Interviewer: The target is 50S ribosomal protein L7Ae, from unclassified Candidatus Heimdallarchaeota.

Target sequence: MSKPFYVNYEQPEGLENDALTVLETVSADPSNIRKGTNETTKSVERGDAKLVFLALDVDPPEIVAHIPLLCKDKKIPYMFVTTKEILGNACNLGVKTASCSIVNEGEVKAKIDNLAARIKELAGI

Starting binder: GEEEEEEETEEERRERYARILRQQRALLEELYAAERRAGGLSAEDRRALRRYVRTMLRIMDEFDFPQ

In silico complex, binder last:
């Protein structure tokens, strides 16, 4: 499968499912997440994002391609999800989304910290 | 004389959008290359990235991007 140019680290198998499980739990309270690229970008710029998700089927990819660079600069973990549909479902949305972020960790802080540590090592953060 | 400042045609609008995207892609590829070389972004590169973000946020709003 051809990866978009903004994919700048190799994501191991299983990381997507682990992260989506956490996102699904956190998104039960909508205040814990920011949905869509505008709000996700703002959350990264402000330093509020704890973990960032980007879909791999974004067209045109320029919509989200700045996010990995912003995240690396802010030392914020980011990861990739196969499709906008999968990501939208995990965010408890009725529509697809290109990106989202967790801004409040809720009851799953330990799991998010574990994911973050794994991602930071992979991404070189 | 010249036609007034009325709205651009839909074709002109799509061409402007495509041109902006090509420019933004080229800029972002340069930023990715710079980050790889230096292990981080310089102050100049950060300013360029912020301009990219502002441009893309404006485009998404103006062109009613579905995400």
């Amino acid at each position: 499968m051809s990866k978009p140019f903004y994919v700048n680290y190799e994501q191991p198998e299983g990381l997507e499912n682990d992260a989506l499980t956490v996102l699904e739990t956190v998104s039960a309270d909508p205040s814990n997440i920011r949905k869509g690229t505008n709000e996700t970008t703002k959350s990264v710029e402000r330093g509020d994002a704890k973990l960032v998700f980007l879909a791999l089927d974004v067209d045109p990819p320029e919509i989200v391609a700045h996010i990995p660079l912003l995240c690396k600069d802010k030392k914020i973990p980011y990861m990739f999800v196969t499709t906008k549909e999968i990501l939208g479902n995990a965010c408890n949305l009725g529509v697809k989304t290109a990106s989202c972020s967790i801004v409040n960790e809720g009851e799953v802080k330990a799991k998010i910290d574990n994911l973050a540590a794994r991602i930071k090592e992979l991404a070189g953060i | 004389g010249e036609e007034e400042e009325e709205e651009e045609t839909e074709e002109e609008r799509r061409e402007r959008y495509a041109r902006i995207l090509r420019q933004q892609r080229a800029l972002l590829e340069e930023l990715y290359a710079a980050e790889r070389r230096a292990g981080g972004l310089s102050a100049e590169d950060r300013r360029a990235l912020r301009r990219y973000v502002r441009t893309m946020l404006r485009i998404m709003d103006e062109f009613d991007f579905p995400q």

Designer: Every structure and effect described here comes from computational prediction, not measurement.

Interviewer: Is the starting binder, our reference, improved by swapping E to F at position 35 and R to F at position 54?

Designer: It appears not; predicted binding worsens. The binder's E35 forms a salt bridge with target K72 and touches L69. Phenylalanine still meets K72 but has no charge to pair with it, a possible cost. Position 54 makes no lasting contact either way.

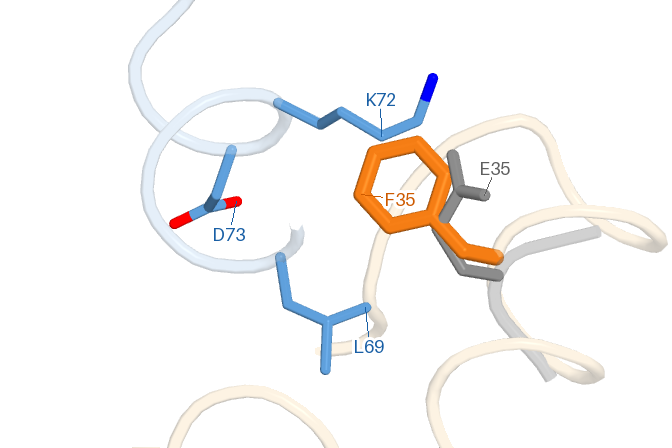
E to F at binder position 35, near target L69, K72 and D73, with the old side chain gray, the new one orange and target residues blue. Here and below, any dashes link polar atoms that lie close in one sampled model; the text goes by what most predictions agree on, which may be fewer bonds.

Interviewer: Any binding penalty from R to E at position 25 with E to Q at position 35?

Designer: Yes, a large predicted penalty. The binder's R25 lies against target F5 and pairs with E62, whereas glutamate puts two negative charges together, probably repelling. Q35 gains a hydrogen bond to target N8 but gives up the K72 salt bridge.

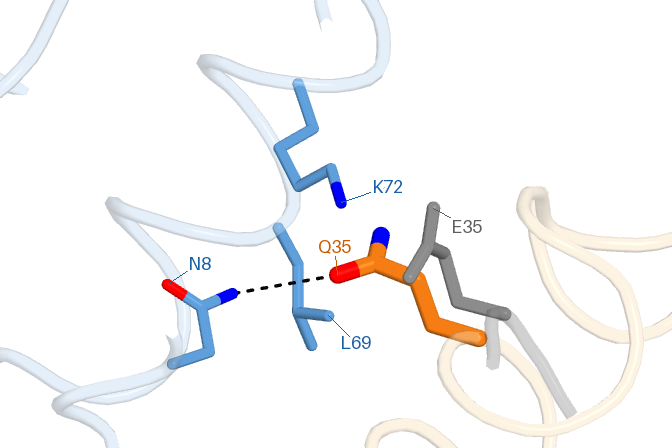
E to Q at binder position 35, with target N8, L69 and K72.

Interviewer: Is R to V at position 25 with Q to L at position 67 a gain, a loss or neutral?

Designer: A predicted loss. Valine touches target E62 but neither balances its charge nor reaches F5. At the binder's tail, leucine cannot make glutamine's hydrogen bond to target T97 and only grazes that area. Either swap could be responsible.

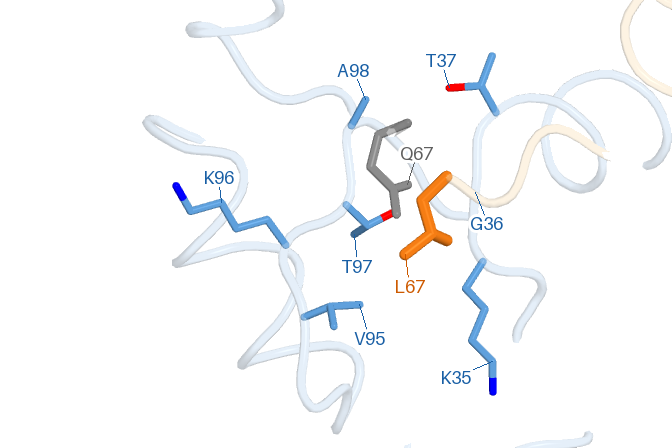
Q to L at binder position 67, near target G36, T37, T97 and A98.

Interviewer: Would L to E at position 28 and R to Q at position 46 strengthen the grip?

Designer: No, the modelled grip weakens sharply. The binder's L28, on its first helix, nestles against target F5, A65 and H66; glutamate brings negative charge there, close to E62. On the second helix, Q46 loses arginine's salt bridge to target D73. Both swaps seem ill suited to these acidic neighbours.

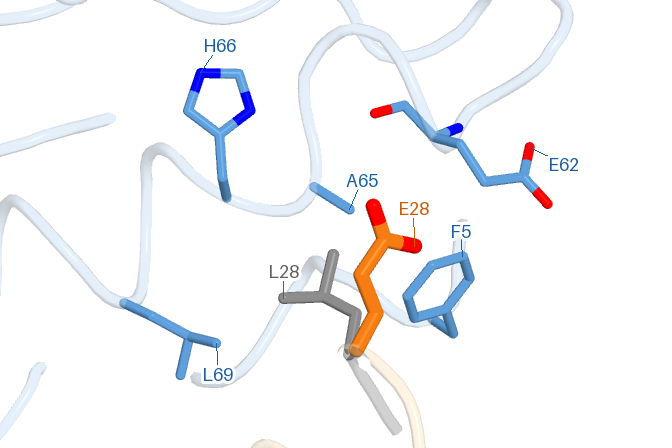
L to E at binder position 28, with target F5, E62, A65 and H66.

Interviewer: Do R to Q at position 25 and L to Y at position 49 improve the binder?

Designer: It appears not; predicted binding is much worse. The binder's Y49 keeps leucine's contacts with target H66, L69 and L70 and adds backbone hydrogen bonds. Q25 hydrogen-bonds to target E62, but the salt bridge and F5 contact go. New hydrogen bonds need not mean a better interface.

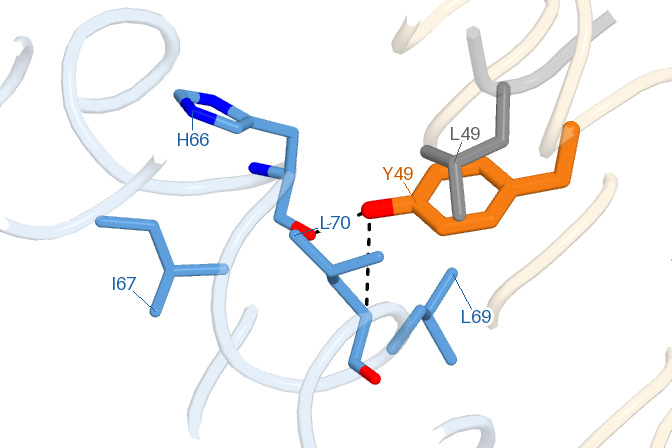
L to Y at binder position 49, with target H66, L69 and L70.

Interviewer: Is there a penalty for M to L at position 56 with F to T at position 65?

Designer: None; it's a predicted bonus, and this candidate becomes the reference. Binder position 56 shifts from target E62 to H66, whose ring may suit a nonpolar side chain better. T65 gives up phenylalanine's contact with target I63. Meanwhile, the binder's L21 reaches I63, A18 meets P60, and R22 forms a salt bridge with D59. The first helix may sit better, though neither swap can take sole credit.

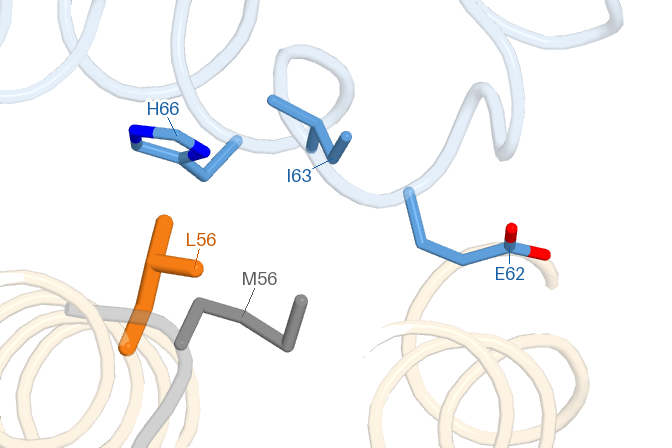
M to L at binder position 56, with target E62, I63 and H66.

Interviewer: How would you label R to K at position 25 with L to R at position 49?

Designer: A large predicted loss. The binder's K25 stays positive and touches target F5 and E62, yet forms no salt bridge. R49 gains one with target D73 but leaves H66, and the new contacts of binder A18, L21 and R22 disappear. Charge alone may not be enough at position 25, though the other swap clouds that reading.

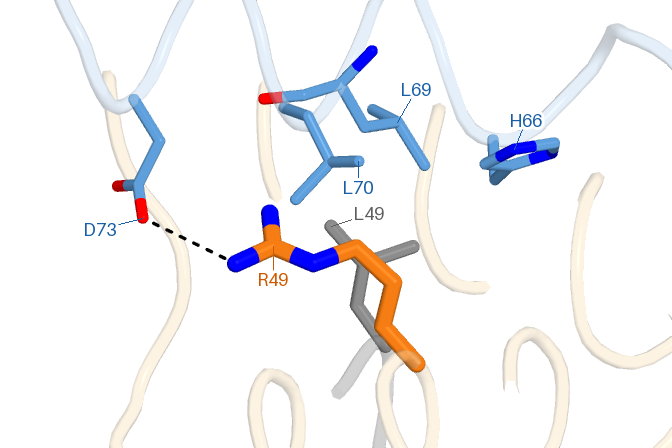
L to R at binder position 49, with target H66, L69, L70 and D73.

Interviewer: Would the binder hold tighter with R to E at position 25 and Y to F at position 52?

Designer: No, its predicted hold is far weaker. The binder's E25 again faces the negative charge of target E62. F52 still rests against H66 but lacks the hydroxyl that lets tyrosine bond to E62's backbone. The candidate thus loses polar links to both parts of that target residue.

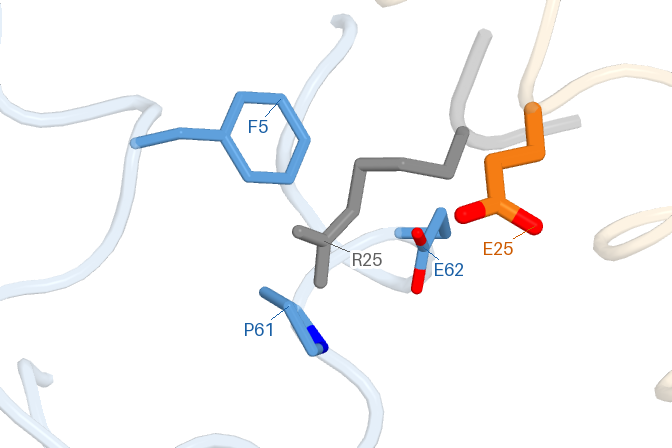
R to E at binder position 25, with target F5, P61 and E62.

Interviewer: Is anything improved by M to T at position 60 and D to R at position 61?

Designer: It appears not; predicted binding is about the same, so the reference stays. The binder's M60 touches target T37 and N38, and D61 hydrogen-bonds to N38. Both replacements merely brush N38, which suggests this end of the second helix is forgiving.

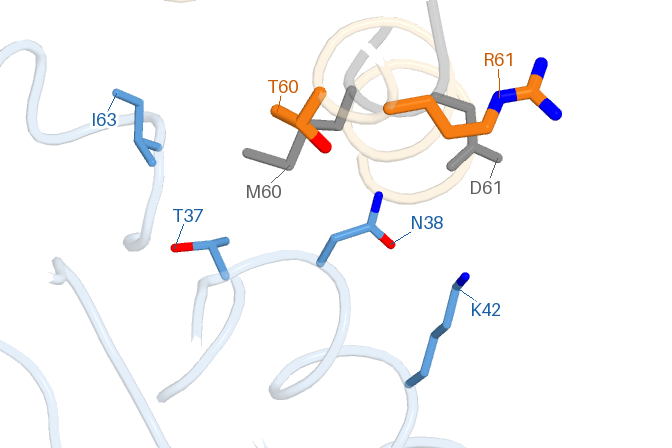
M to T at binder position 60 and D to R at position 61, near target T37 and N38.

Interviewer: Any cost to A to I at position 18 with Y to W at position 32?

Designer: Yes, a predicted penalty. The binder's Y32 sits among target F5, Y6, N8, P68 and L69 and hydrogen-bonds to the A65 backbone. Tryptophan keeps all that, and I18 still meets target P60, so those contacts don't explain it. Binder R22 does lose D59, and R25 loses F5, perhaps because the added bulk shifts the helix.

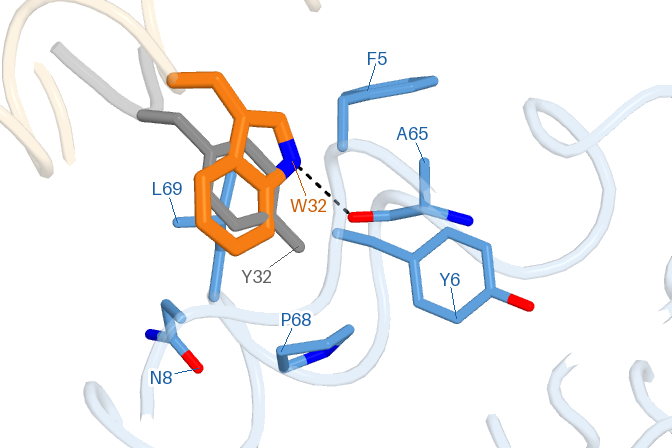
Y to W at binder position 32, with target F5, Y6, N8, A65, P68 and L69.

Interviewer: Gain, loss or neutral for E to L at position 29 with L to D at position 31?

Designer: A large predicted loss. In the reference, binder E29 touches target F5 and L31 touches L69. Aspartate is a poor partner for leucine and tends to destabilize helices, but that explanation is speculative, because this candidate cannot be placed reliably on the target.

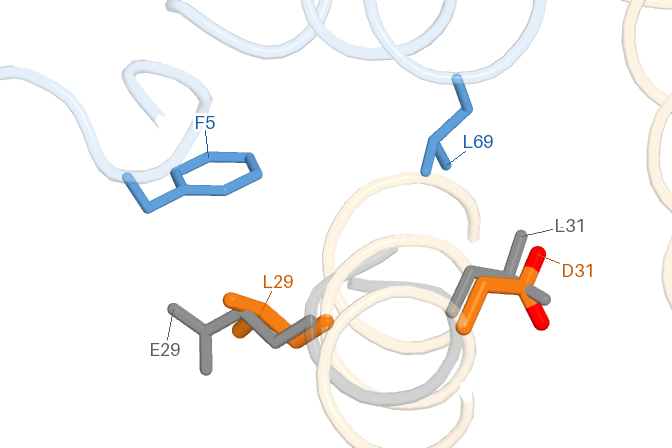
E to L at binder position 29 and L to D at position 31, with target F5 and L69.

Interviewer: Would Y to E at position 32 and L to V at position 57 strengthen binding?

Designer: No, predicted binding weakens greatly. Of tyrosine's target neighbours, the binder's E32 keeps only L69, and the backbone hydrogen bond goes. The shorter V57 scarcely reaches target N38, where leucine meets both N38 and T41. Both probably leave surface uncovered.

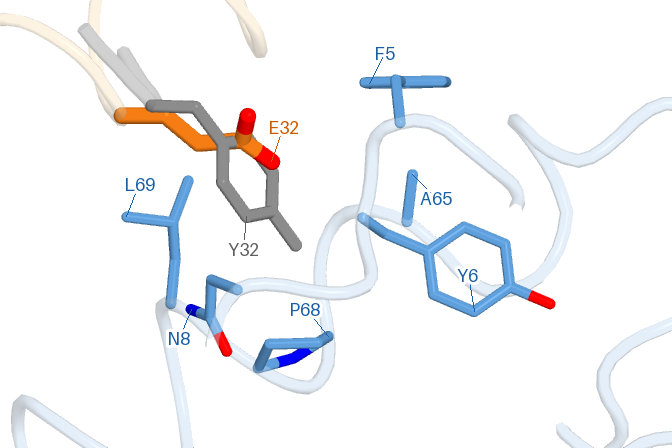
Y to E at binder position 32, with target F5, Y6, A65, P68 and L69.

Interviewer: Does the binder benefit from R to K at position 22 and Y to K at position 32?

Designer: It appears not; modelled binding is far worse. The binder's K22 loses target D59 and P60. K32 hydrogen-bonds to the backbone of target F5 but abandons tyrosine's packing. With both charges now faring badly at position 32, I infer that this largely nonpolar site prefers a ring.

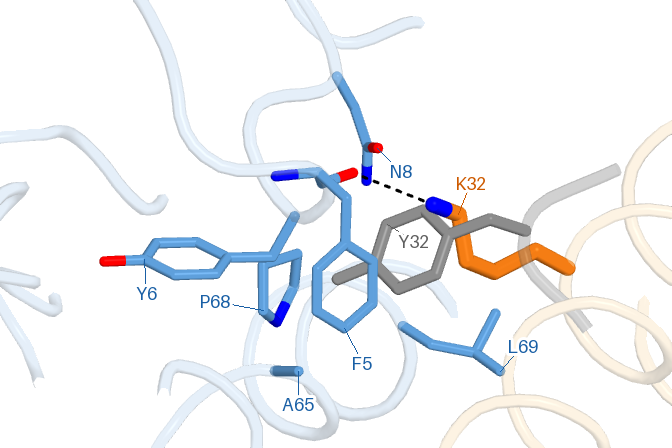
Y to K at binder position 32, with target F5, Y6, A65, P68 and L69.

Interviewer: Any penalty from L to V at position 21 with R to W at position 25?

Designer: Yes, a heavy one in the prediction. The binder's W25 spreads over target F5, Y6, P61, E62 and A65 but cannot form a salt bridge. V21 moves from target I63 to E62, and binder R22 loses D59. Broader contact apparently fails to compensate.

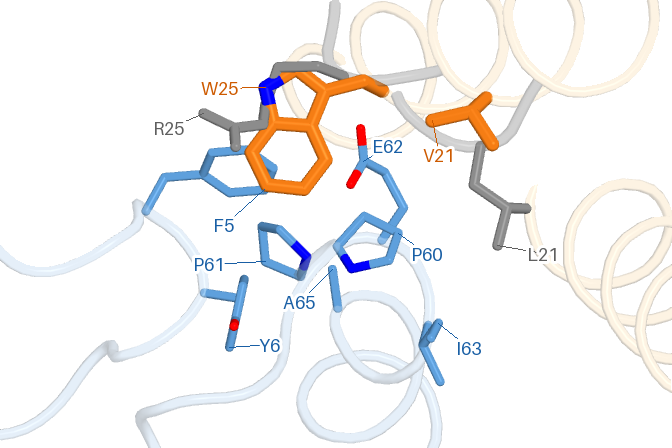
R to W at binder position 25 and L to V at position 21, near target F5, Y6, E62 and I63.

Interviewer: What label goes on L to K at position 21 with R to N at position 46?

Designer: Loss, and predicted to be large. The binder's K21 gives up leucine's nonpolar contact with target I63 and hardly reaches E62. N46 reduces the salt bridge with target D73 to a hydrogen bond. Binder R50 pairs with D73 instead, but lies near the target's positive K74, while binder R22 loses D59.

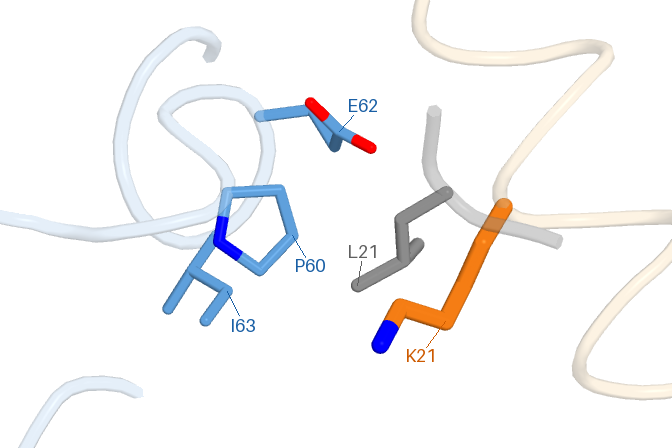
L to K at binder position 21, with target P60, E62 and I63.

Interviewer: Would R to H at position 25 and L to W at position 49 tighten the grip?

Designer: No, the predicted grip loosens. The binder's H25 keeps target F5 and hydrogen-bonds to E62, but histidine is mostly uncharged and makes no salt bridge. W49 retains leucine's partners, yet binder Y52 loses its bond to the E62 backbone, possibly through crowding.

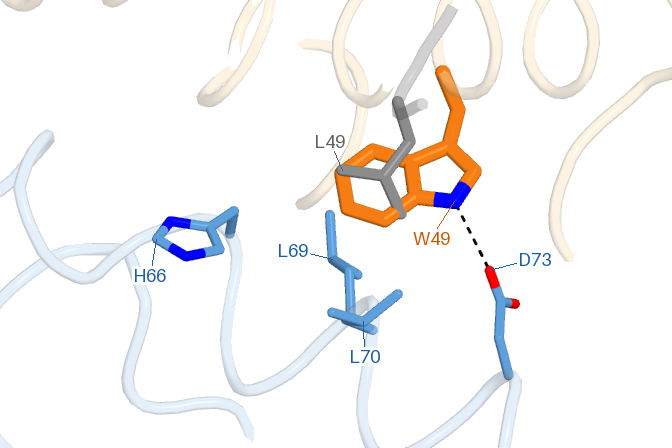
L to W at binder position 49, with target H66, L69, L70 and D73.

Interviewer: Is the binder improved by R to Q at position 25 and L to S at position 57?

Designer: It appears not; computed binding worsens. The binder's Q25 touches target E62 without a salt bridge and loses F5. S57 trades leucine's packing against target N38 and T41 for a hydrogen bond to N38. The lost salt bridge is a recurring suspect.

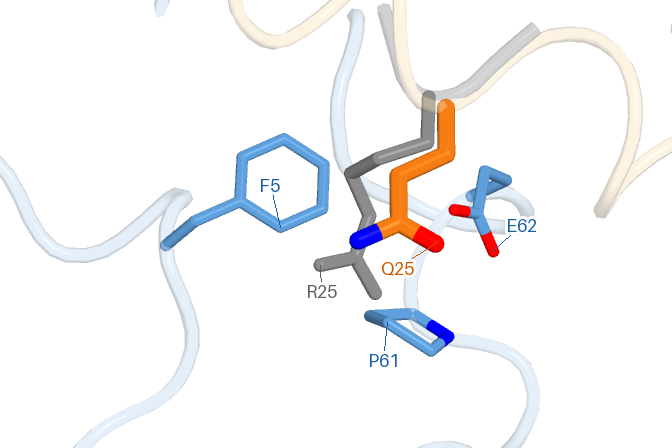
R to Q at binder position 25, with target F5, P61 and E62.

Interviewer: Any binding penalty from Y to H at position 32 with M to L at position 60?

Designer: None; the prediction shows a bonus, making this the reference. The binder's H32 keeps target F5, Y6, P68, L69 and the A65 backbone hydrogen bond, dropping only N8. L60 touches target T37 and N38 as methionine does. A compact ring seems sufficient at position 32, but the contacts don't explain the gain or say which swap provides it.

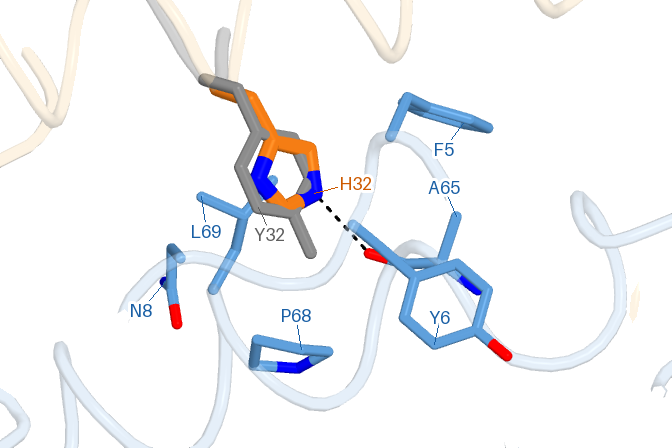
Y to H at binder position 32, with target F5, Y6, N8, A65, P68 and L69.

Interviewer: Which design comes out best overall?

Designer: That one, with a confidently modelled interface and better predicted binding than the start. It carries Y to H at position 32, M to L at positions 56 and 60, and F to T at position 65.

Final binder: GEEEEEEETEEERRERYARILRQQRALLEELHAAERRAGGLSAEDRRALRRYVRTLLRILDEFDTPQ

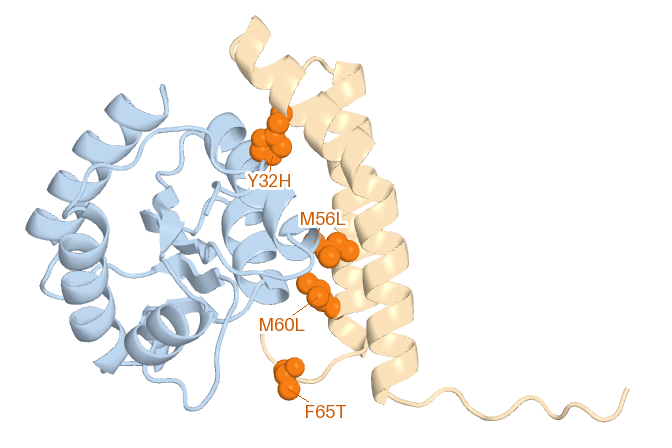
The final complex, with the target pale blue, the binder pale orange and side chains that differ from the start as orange spheres.

Interviewer: What does this target want from a binder?

Designer: Swaps come in pairs, so single-position preferences are inferences. The predictions favor binder arginines at 22, 25 and 46, facing target D59, E62 and D73, and glutamate at 35, facing K72. The case is strongest for R25, since every candidate replacing it fares worse.

At binder position 32, they favor a modest ring, histidine or tyrosine, that fits among target F5, Y6, P68 and L69 and bonds to the A65 backbone. Leucines at binder positions 21, 28, 49, 56 and 57 supply packing, while tyrosine at 52 bonds to the target's E62 backbone. Binder positions 60 and 61 look more tolerant.

The predictions argue against negative charge near target E62, charged replacements for the binder's interface leucines or its ring at 32, and giving up salt bridges for extra bulk or hydrogen bonds.